Biochemist: The target is peptide methionine sulfoxide reductase MsrA 1: MELKIGSTEAPMEKATFGAGCFWGVEAAFRKVKGVVSTSVGYMGGHFPNPCYLDVLSRITGHAEVVQIEYDPQLVSYEDLLAVFWDIHDPTTLNRQGPDKGEQYRSVIFFHNEQQAEAAQQSKAKVQVSGRFELDIVTEIKHKSEYYLATEEHQQYFEKQAKR

The starting design is an 86-residue minibinder: RSRMEELKEEVREILRRFMEREGEIDEETLRKMLRELVMIAMQMPEEERSAFKDFLEDQGIDKYHDMSKEELRELIRKVARFLLKQ

Co-folded model of the target and the binder:
Amino acid sequence: MELKIGSTEAPMEKATFGAGCFWGVEAAFRKVKGVVSTSVGYMGGHFPNPCYLDVLSRITGHAEVVQIEYDPQLVSYEDLLAVFWDIHDPTTLNRQGPDKGEQYRSVIFFHNEQQAEAAQQSKAKVQVSGRFELDIVTEIKHKSEYYLATEEHQQYFEKQAKR
Amino acid sequence: RSRMEELKEEVREILRRFMEREGEIDEETLRKMLRELVMIAMQMPEEERSAFKDFLEDQGIDKYHDMSKEELRELIRKVARFLLKQ
């Protein structure tokens, strides 16, 4: 069987998560084998074309998010969800630790119905596991327009480590 | 030296560049300097970050896009002073 050049063989998939400050969230996901690329940005609000200071001012409705491109043959969406639950406190509404504001909320932006079902089942499983003492408040919403943060935010900790 | 003192030294470096040519700095560069200061602040410990965000709200940061060059200069001075007091 001949391979097609530029074929649909193993197309990359996308996932989008908010779990607090996107600098650390991006760093965590970039360690996962099968994650091909990442970027950080804003999603879920009503304010168009936000800059970082707009979002920091808590008026936009946007979450800070990491968008992940991954190879589904190397890592599953369920594996990414496991990482998501490991890296933050999903029990605090519109906050992540000391970082207060809607932009730091726990949120899963699903890209398709399979992701929606997986996210809901994963949240239910974590809720009943006893792993967290408080209720899981993570929002599960359909993806919306993704606003890319400026380049100085991308791979922030990796760039700092190289200096 | 502590991580906090390293961050403060970064603030001092930005402030020094700002003070050397304060009246000559164009708007784009002023906005870049402010963004740099904010990014330094967001690396600080949780209590300092929370206080900084409250401070920004008090300065009317929601009107950032409409600030004049002189308003931006004043904000840079206030932000740098706030961060150096931490």
């Amino acid at each position: 069987m001949e391979l097609k050049i530029g074929s649909t063989e193993a197309p990359m998939e996308k996932a989008t998560f908010g779990a607090g400050c996107f600098w650390g969230v991006e760093a965590a996901f970039r360690k996962v084998k099968g994650v091909v690329s990442t970027s950080v940005g804003y999603m879920g609000g009503h304010f168009p074309n936000p800059c970082y200071l707009d979002v920091l001012s808590r008026i936009t409705g946007h979450a800070e998010v990491v968008q992940i491109e991954y190879d589904p043959q190397l890592v599953s969406y369920e594996d990414l969800l496991a990482v998501f639950w490991d890296i933050h406190d999903p029990t605090t509404l519109n906050r992540q630790g000391p970082d207060k504001g809607e932009q730091y909320r726990s949120v899963i932006f699903f890209h398709n119905e399979q992701q929606a079902e997986a996210a809901q089942q994963s949240k239910a499983k974590v809720q009943v596991s006893g792993r967290f003492e408080l209720d899981i408040v993570t929002e599960i919403k359909h993806k919306s327009e993704y606003y890319l943060a400026t380049e100085e935010h991308q791979q922030y900790f990796e760039k700092q480590a190289k200096r | 030296r502590s991580r906090m003192e390293e961050l403060k030294e970064e603030v001092r470096e930005i402030l020094r560049r700002f003070m050397e040519r304060e009246g000559e700095i164009d708007e784009e560069t002023l906005r870049k300097m402010l963004r740099e200061l904010v990014m330094i602040a967001m690396q600080m410990p949780e209590e300092e970050r929370s206080a900084f965000k409250d401070f920004l709200e008090d300065q009317g940061i929601d009107k950032y896009h409409d600030m004049s060059k002189e308003e931006l200069r004043e904000l840079i001075r206030k932000v740098a002073r706030f961060l150096l007091k931490q």

Where do they meet?

Structural biologist: Binder helix 2 lies against the target's Trp23, Tyr52, Leu53, Leu56 and Tyr156, a largely hydrophobic surface. Helix 3 forms salt bridges with target Arg58 and Asp99, and the following loop reaches target Leu53, Asp54, Ser57 and Ile59. These structures and all changes in binding are computed, not measured. Each trial is compared with the parent sequence, the best design up to that point.

Biochemist: Does M42W leave binding intact?

Structural biologist: No, it is predicted to impair binding. Met42, in binder helix 2, rests against target Trp23 and Leu56. The variant has no reliable pose, so I can only infer that a rigid indole fits poorly where flexible methionine sits.

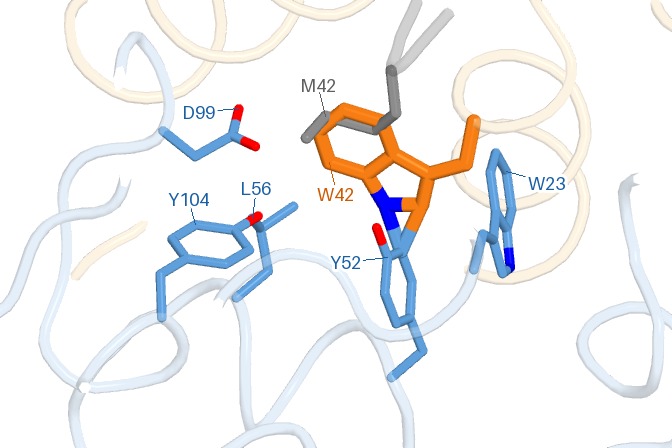
M42W, with the old side chain gray, the new one orange, and target residues, including Trp23 and Leu56, blue. The close-ups each come from a single predicted structure, whose polar contacts are dashed; a bond that most other predictions lack is treated as absent in the text.

Biochemist: Is E46L+S50A affinity-enhancing, affinity-reducing or neutral?

Structural biologist: Neutral, as modelled. In binder helix 3, leucine leans on target Pro98 just as Glu46 does. Binder Ser50 only grazes target Pro98 and Lys100, and alanine grazes just the proline, so little is gained or lost.

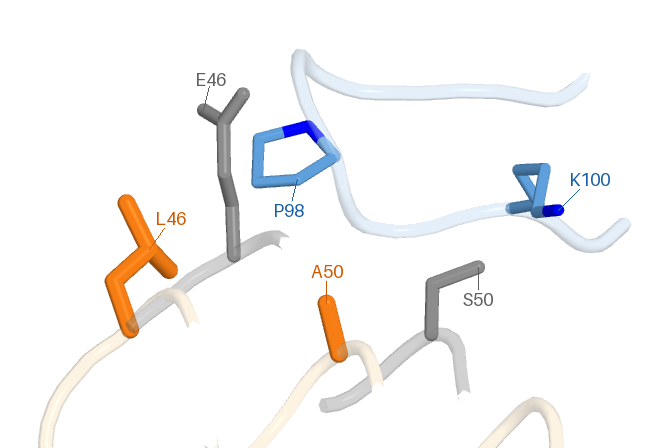
E46L+S50A beside target Pro98 and Lys100.

Biochemist: Does Q43V hurt or help?

Structural biologist: Neither, by prediction. Gln43 in binder helix 2 lies against target Tyr156 and hydrogen-bonds to it. Valine contacts target Trp23 instead, which may offset the loss.

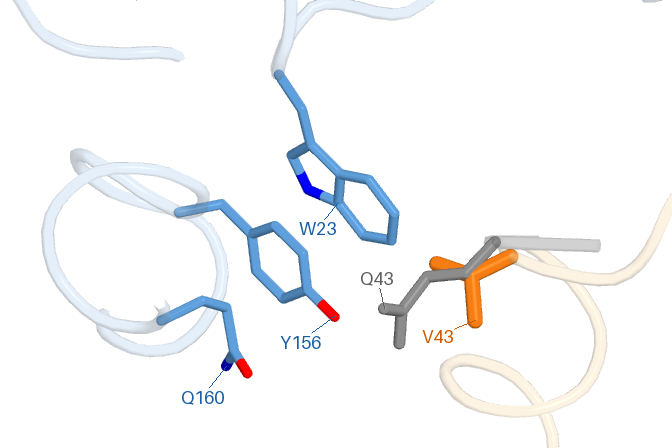
Q43V with target Trp23, Tyr156 and Gln160.

Biochemist: Does binding survive Y64D?

Structural biologist: Predicted binding suffers. Tyr64 in the binder loop covers target Leu53, and a short, charged aspartate is probably a poor partner for leucine. The variant cannot be placed with confidence.

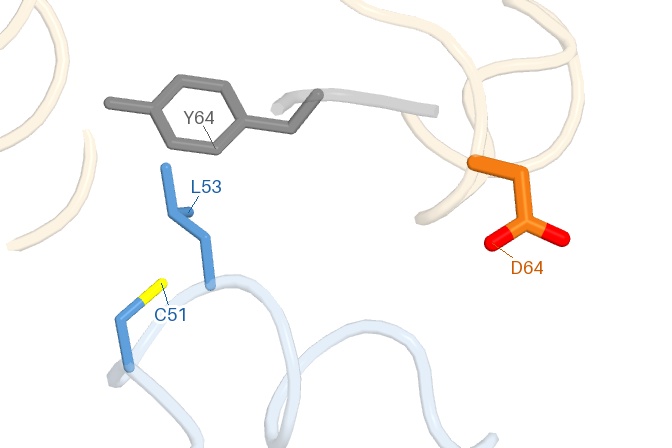
Y64D laid onto the parent's pose, near target Cys51 and Leu53.

Biochemist: How would you classify M39N?

Structural biologist: Affinity-reducing, in the prediction. Met39 in binder helix 2 nestles among target Trp23, Glu152, His153 and Tyr156. Asparagine is presumably too short and polar for this mostly aromatic pocket, though its pose is uncertain.

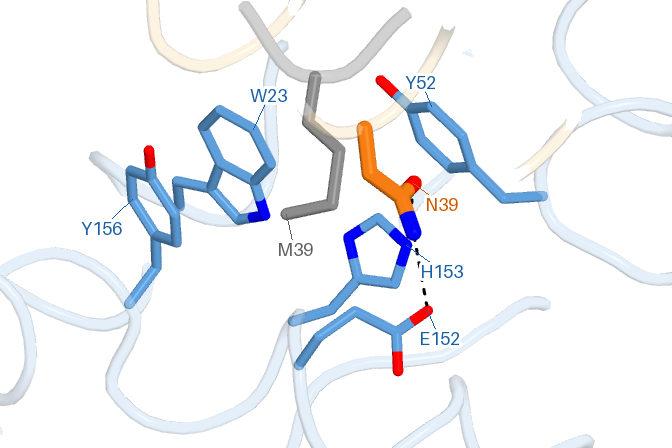
M39N among target Trp23, Glu152, His153 and Tyr156.

Biochemist: Say whether L34W+E46M hurts or helps.

Structural biologist: It hurts computed binding. In the parent sequence, Leu34 of helix 2 meets target Leu53, and Glu46 meets target Pro98. Tryptophan may crowd the leucine contact, but no dependable pose emerges, and the two effects cannot be separated.

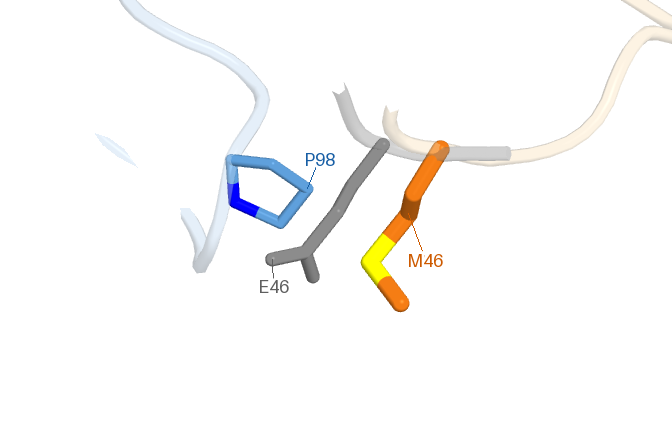
The E46M substitution of this pair, beside target Pro98.

Biochemist: Does E46L alone leave binding intact?

Structural biologist: Yes, predicted binding is essentially untouched. Either side chain rests on target Pro98, suggesting that this contact doesn't need a negative charge.

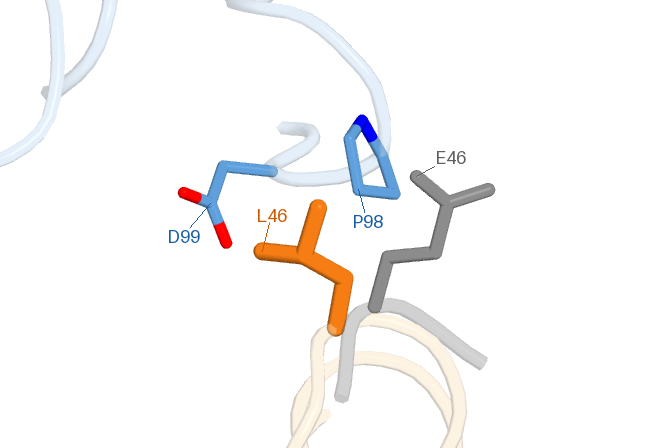
E46L with target Pro98 and Asp99.

Biochemist: Which class does D54I fall into?

Structural biologist: Affinity-reducing, as computed. The binder's Asp54, in helix 3, only brushes target Arg58, and the variant has no trustworthy pose. An acid may suit that positive neighbor, but so faint a contact doesn't explain the result.

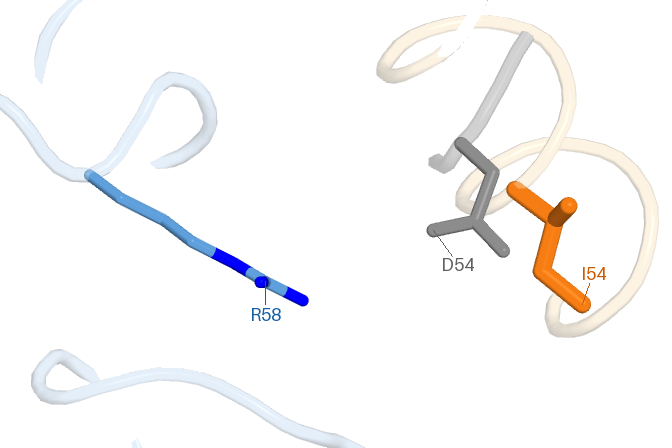
D54I beside target Arg58.

Biochemist: Is L34M a help or a hindrance?

Structural biologist: Neither, in the model. Binder Leu34 sits against target Leu53, whereas methionine hardly reaches it. Loosening this contact seems tolerable.

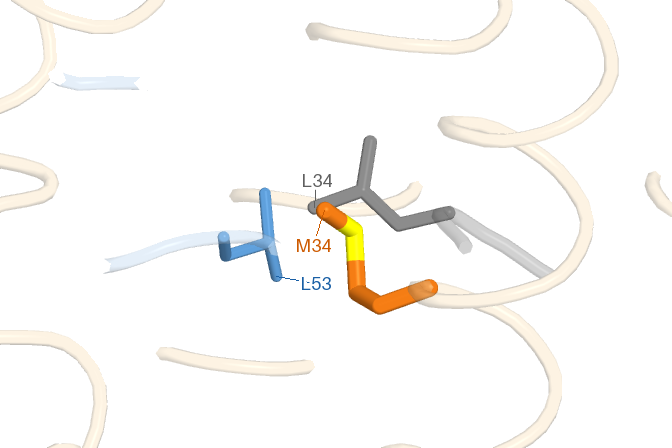
L34M beside target Leu53.

Biochemist: Is binding preserved with V38K?

Structural biologist: No, it is expected to weaken. Val38 in binder helix 2 fits against target Tyr52 and Leu53. Lysine would probably bury a charge on that hydrophobic patch, although its placement is unresolved.

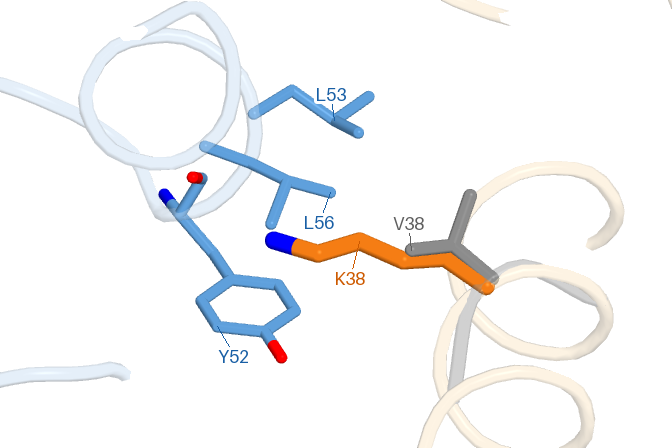
V38K laid onto the parent's pose, with target Tyr52, Leu53 and Leu56.

Biochemist: Classify Y64A for me.

Structural biologist: Predicted to be affinity-reducing, with no convincing pose. Alanine removes the binder ring that covers target Leu53 without adding charge. Since aspartate also does worse here, losing the tyrosine itself is the likely common cause.

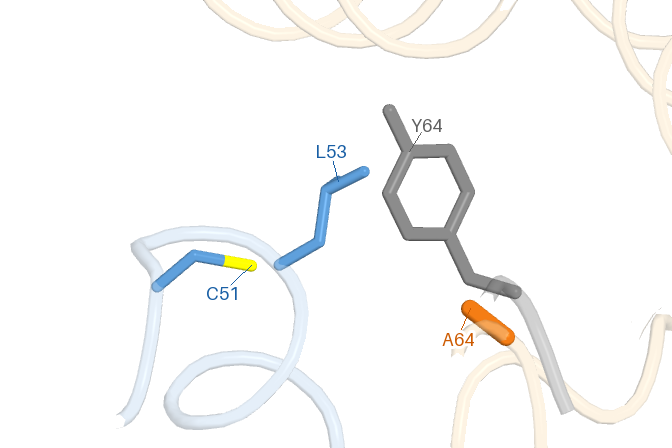
Y64A near target Cys51 and Leu53.

Biochemist: Does K53L hurt or help?

Structural biologist: It helps predicted binding, and this variant becomes the parent sequence. Lys53 in binder helix 3 touches target Leu56 and forms a salt bridge with target Asp99. Leucine gives up the bridge, keeps the Leu56 contact and adds target Tyr104. Nonpolar packing seems worth more here than the ion pair, perhaps because stripping water from a charge is costly.

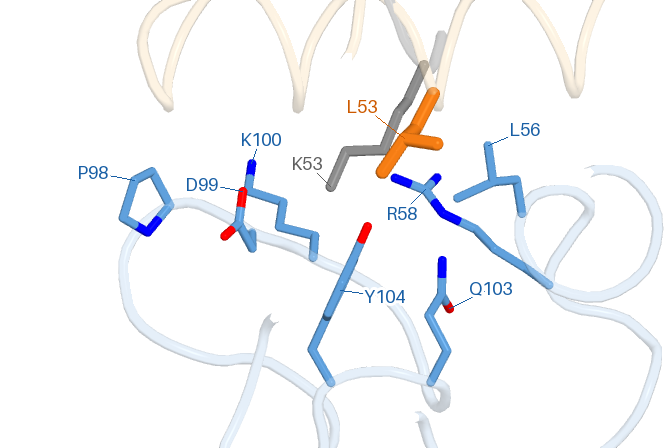
K53L with target Leu56, Asp99, Tyr104 and their neighbors.

Biochemist: Does M42Q leave that parent's binding intact?

Structural biologist: No, modelled binding is impaired. Binder Met42 now contacts target Trp23, Tyr52 and Leu56. Glutamine keeps only Trp23 and hydrogen-bonds to target Tyr104. Elsewhere, binder Gln43 gains a hydrogen bond to target Gln160, while binder Ile61 leaves target Leu53. The new bonds apparently don't repay the lost packing. Taken with M42W, this suggests that both shape and hydrophobicity matter.

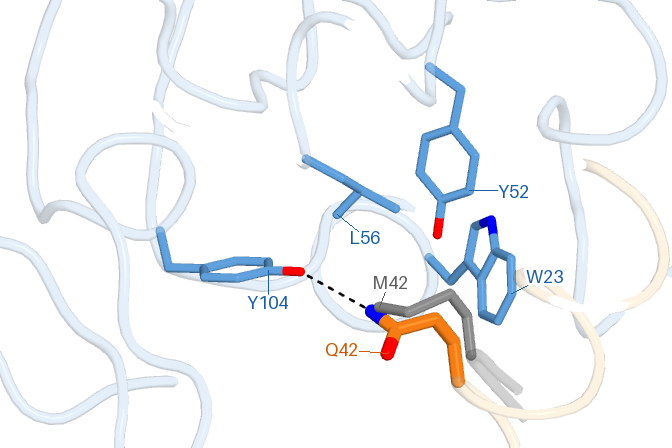
M42Q among target Trp23, Tyr52, Leu56 and Tyr104.

Biochemist: Is R35N enhancing, reducing or neutral?

Structural biologist: Strongly affinity-enhancing, by prediction, so it joins K53L in the parent sequence. Arg35 in binder helix 2 pairs with target Glu152 in the starting design, but after K53L it merely skims target Leu53. Asparagine hydrogen-bonds to that glutamate.

Binder Leu53 also gains contact with target Asp99, and binder His65 with target Phe47. Meanwhile, binder Asp54 loses a salt bridge to target Arg58, and binder Ile61 and Asp62 leave target Leu53 and Ile59, respectively. A compact polar group may fit better than an underused arginine, but these exchanges don't fully explain so large a gain.

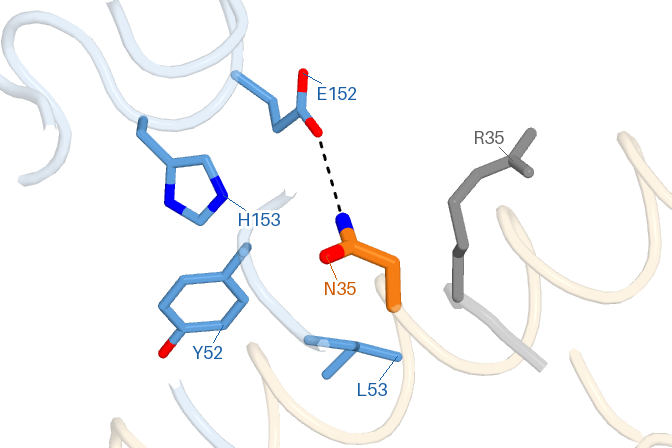
R35N with target Tyr52, Leu53, Glu152 and His153.

Biochemist: Say whether L56P helps or hurts.

Structural biologist: It hurts predicted binding badly. The binder's Leu56 only grazes the target's Leu56, and proline makes no lasting contact. Binder Gln43 gains target Trp23, while binder Ile61 loses target Ser57. The likelier cause is distortion of helix 3, since proline lacks the amide hydrogen needed for helical hydrogen bonding.

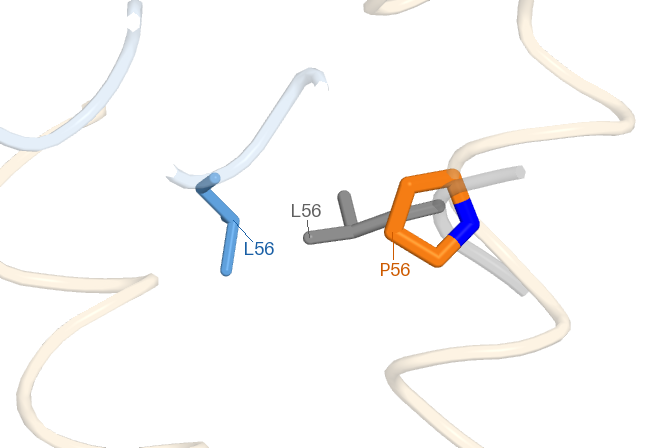
Binder substitution L56P opposite the target's Leu56.

Biochemist: Does binding hold up with D62K?

Structural biologist: Yes, it is computed to be about the same. Asp62 in the binder loop skims target Ser57 and Ile59, and lysine skims target Phe47 and Ile59. Binder Val38 and Met42 gain packing on target Tyr52, while other contacts slip, including binder Ile61 with target Ser57. This peripheral position seems to accept either charge.

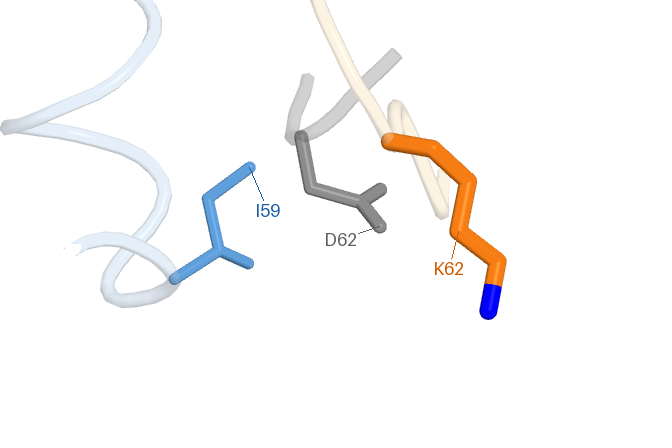
D62K near target Ile59, with the old binder laid onto the new pose.

Biochemist: How would you classify M39F+E46D?

Structural biologist: Affinity-enhancing, as predicted, and both substitutions are kept. Binder Phe39 retains methionine's contacts with target Trp23, Glu152, His153 and Tyr156, though not Tyr52, and binder Asp46 still meets target Pro98. Binder Asn35 moves its hydrogen bond from target Glu152 to the backbone of target Leu53. Binder Arg3 gains a hydrogen bond to target Gln160, binder Val38 gains target Tyr52, and binder Met42 loses target Trp23. A phenyl ring plausibly suits the aromatic pocket, but neither substitution is tried alone, so neither can take the credit.

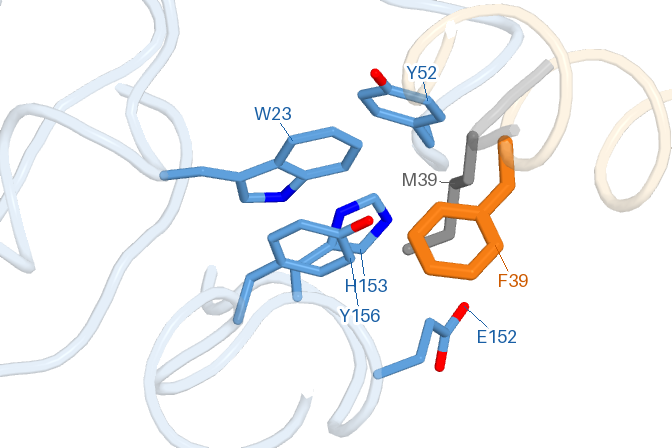
The M39F substitution of this pair, among target Trp23, Tyr52, Glu152, His153 and Tyr156.

Biochemist: Which design is best overall?

Structural biologist: R35N+M39F+E46D+K53L, which has a confidently modelled interface and is predicted to bind far better than the start: RSRMEELKEEVREILRRFMEREGEIDEETLRKMLNELVFIAMQMPDEERSAFLDFLEDQGIDKYHDMSKEELRELIRKVARFLLKQ

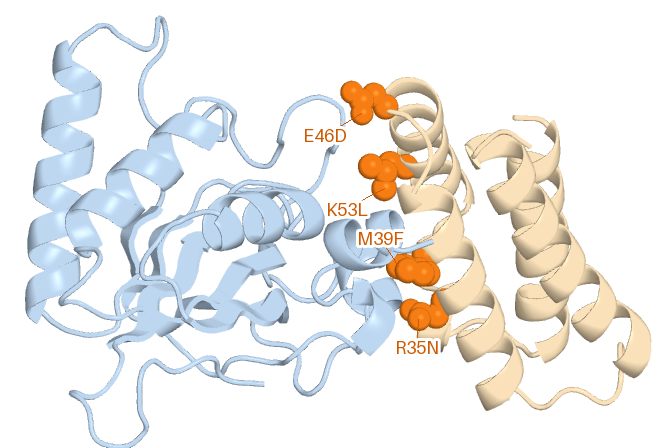
The final complex, with the target pale blue, the binder pale orange and the substituted side chains as orange spheres.

Biochemist: What does this target want from a binder?

Structural biologist: The predictions favor a hydrophobic center on intact helices. Binder Val38 and Met42 cover target Tyr52 and Leu56, and leucine at binder position 53 joins them on Leu56. Position 39 calls for a sizable nonpolar side chain against target Trp23, His153 and Tyr156, and position 64 for tyrosine over target Leu53. At binder position 35, a compact, hydrogen-bonding asparagine is preferred to arginine.

Around that center, binder Arg49, Asp54 and Glu57 pair with target Asp99, Lys100 and Arg58, though of those three only binder Asp54 is varied. Binder positions 43, 46, 50 and 62 appear more forgiving. The predictions disfavor lysine at 38, polar amides at 39 or 42, tryptophan at 42, isoleucine at 54, loss of the tyrosine at 64 and, especially, proline at 56 within helix 3.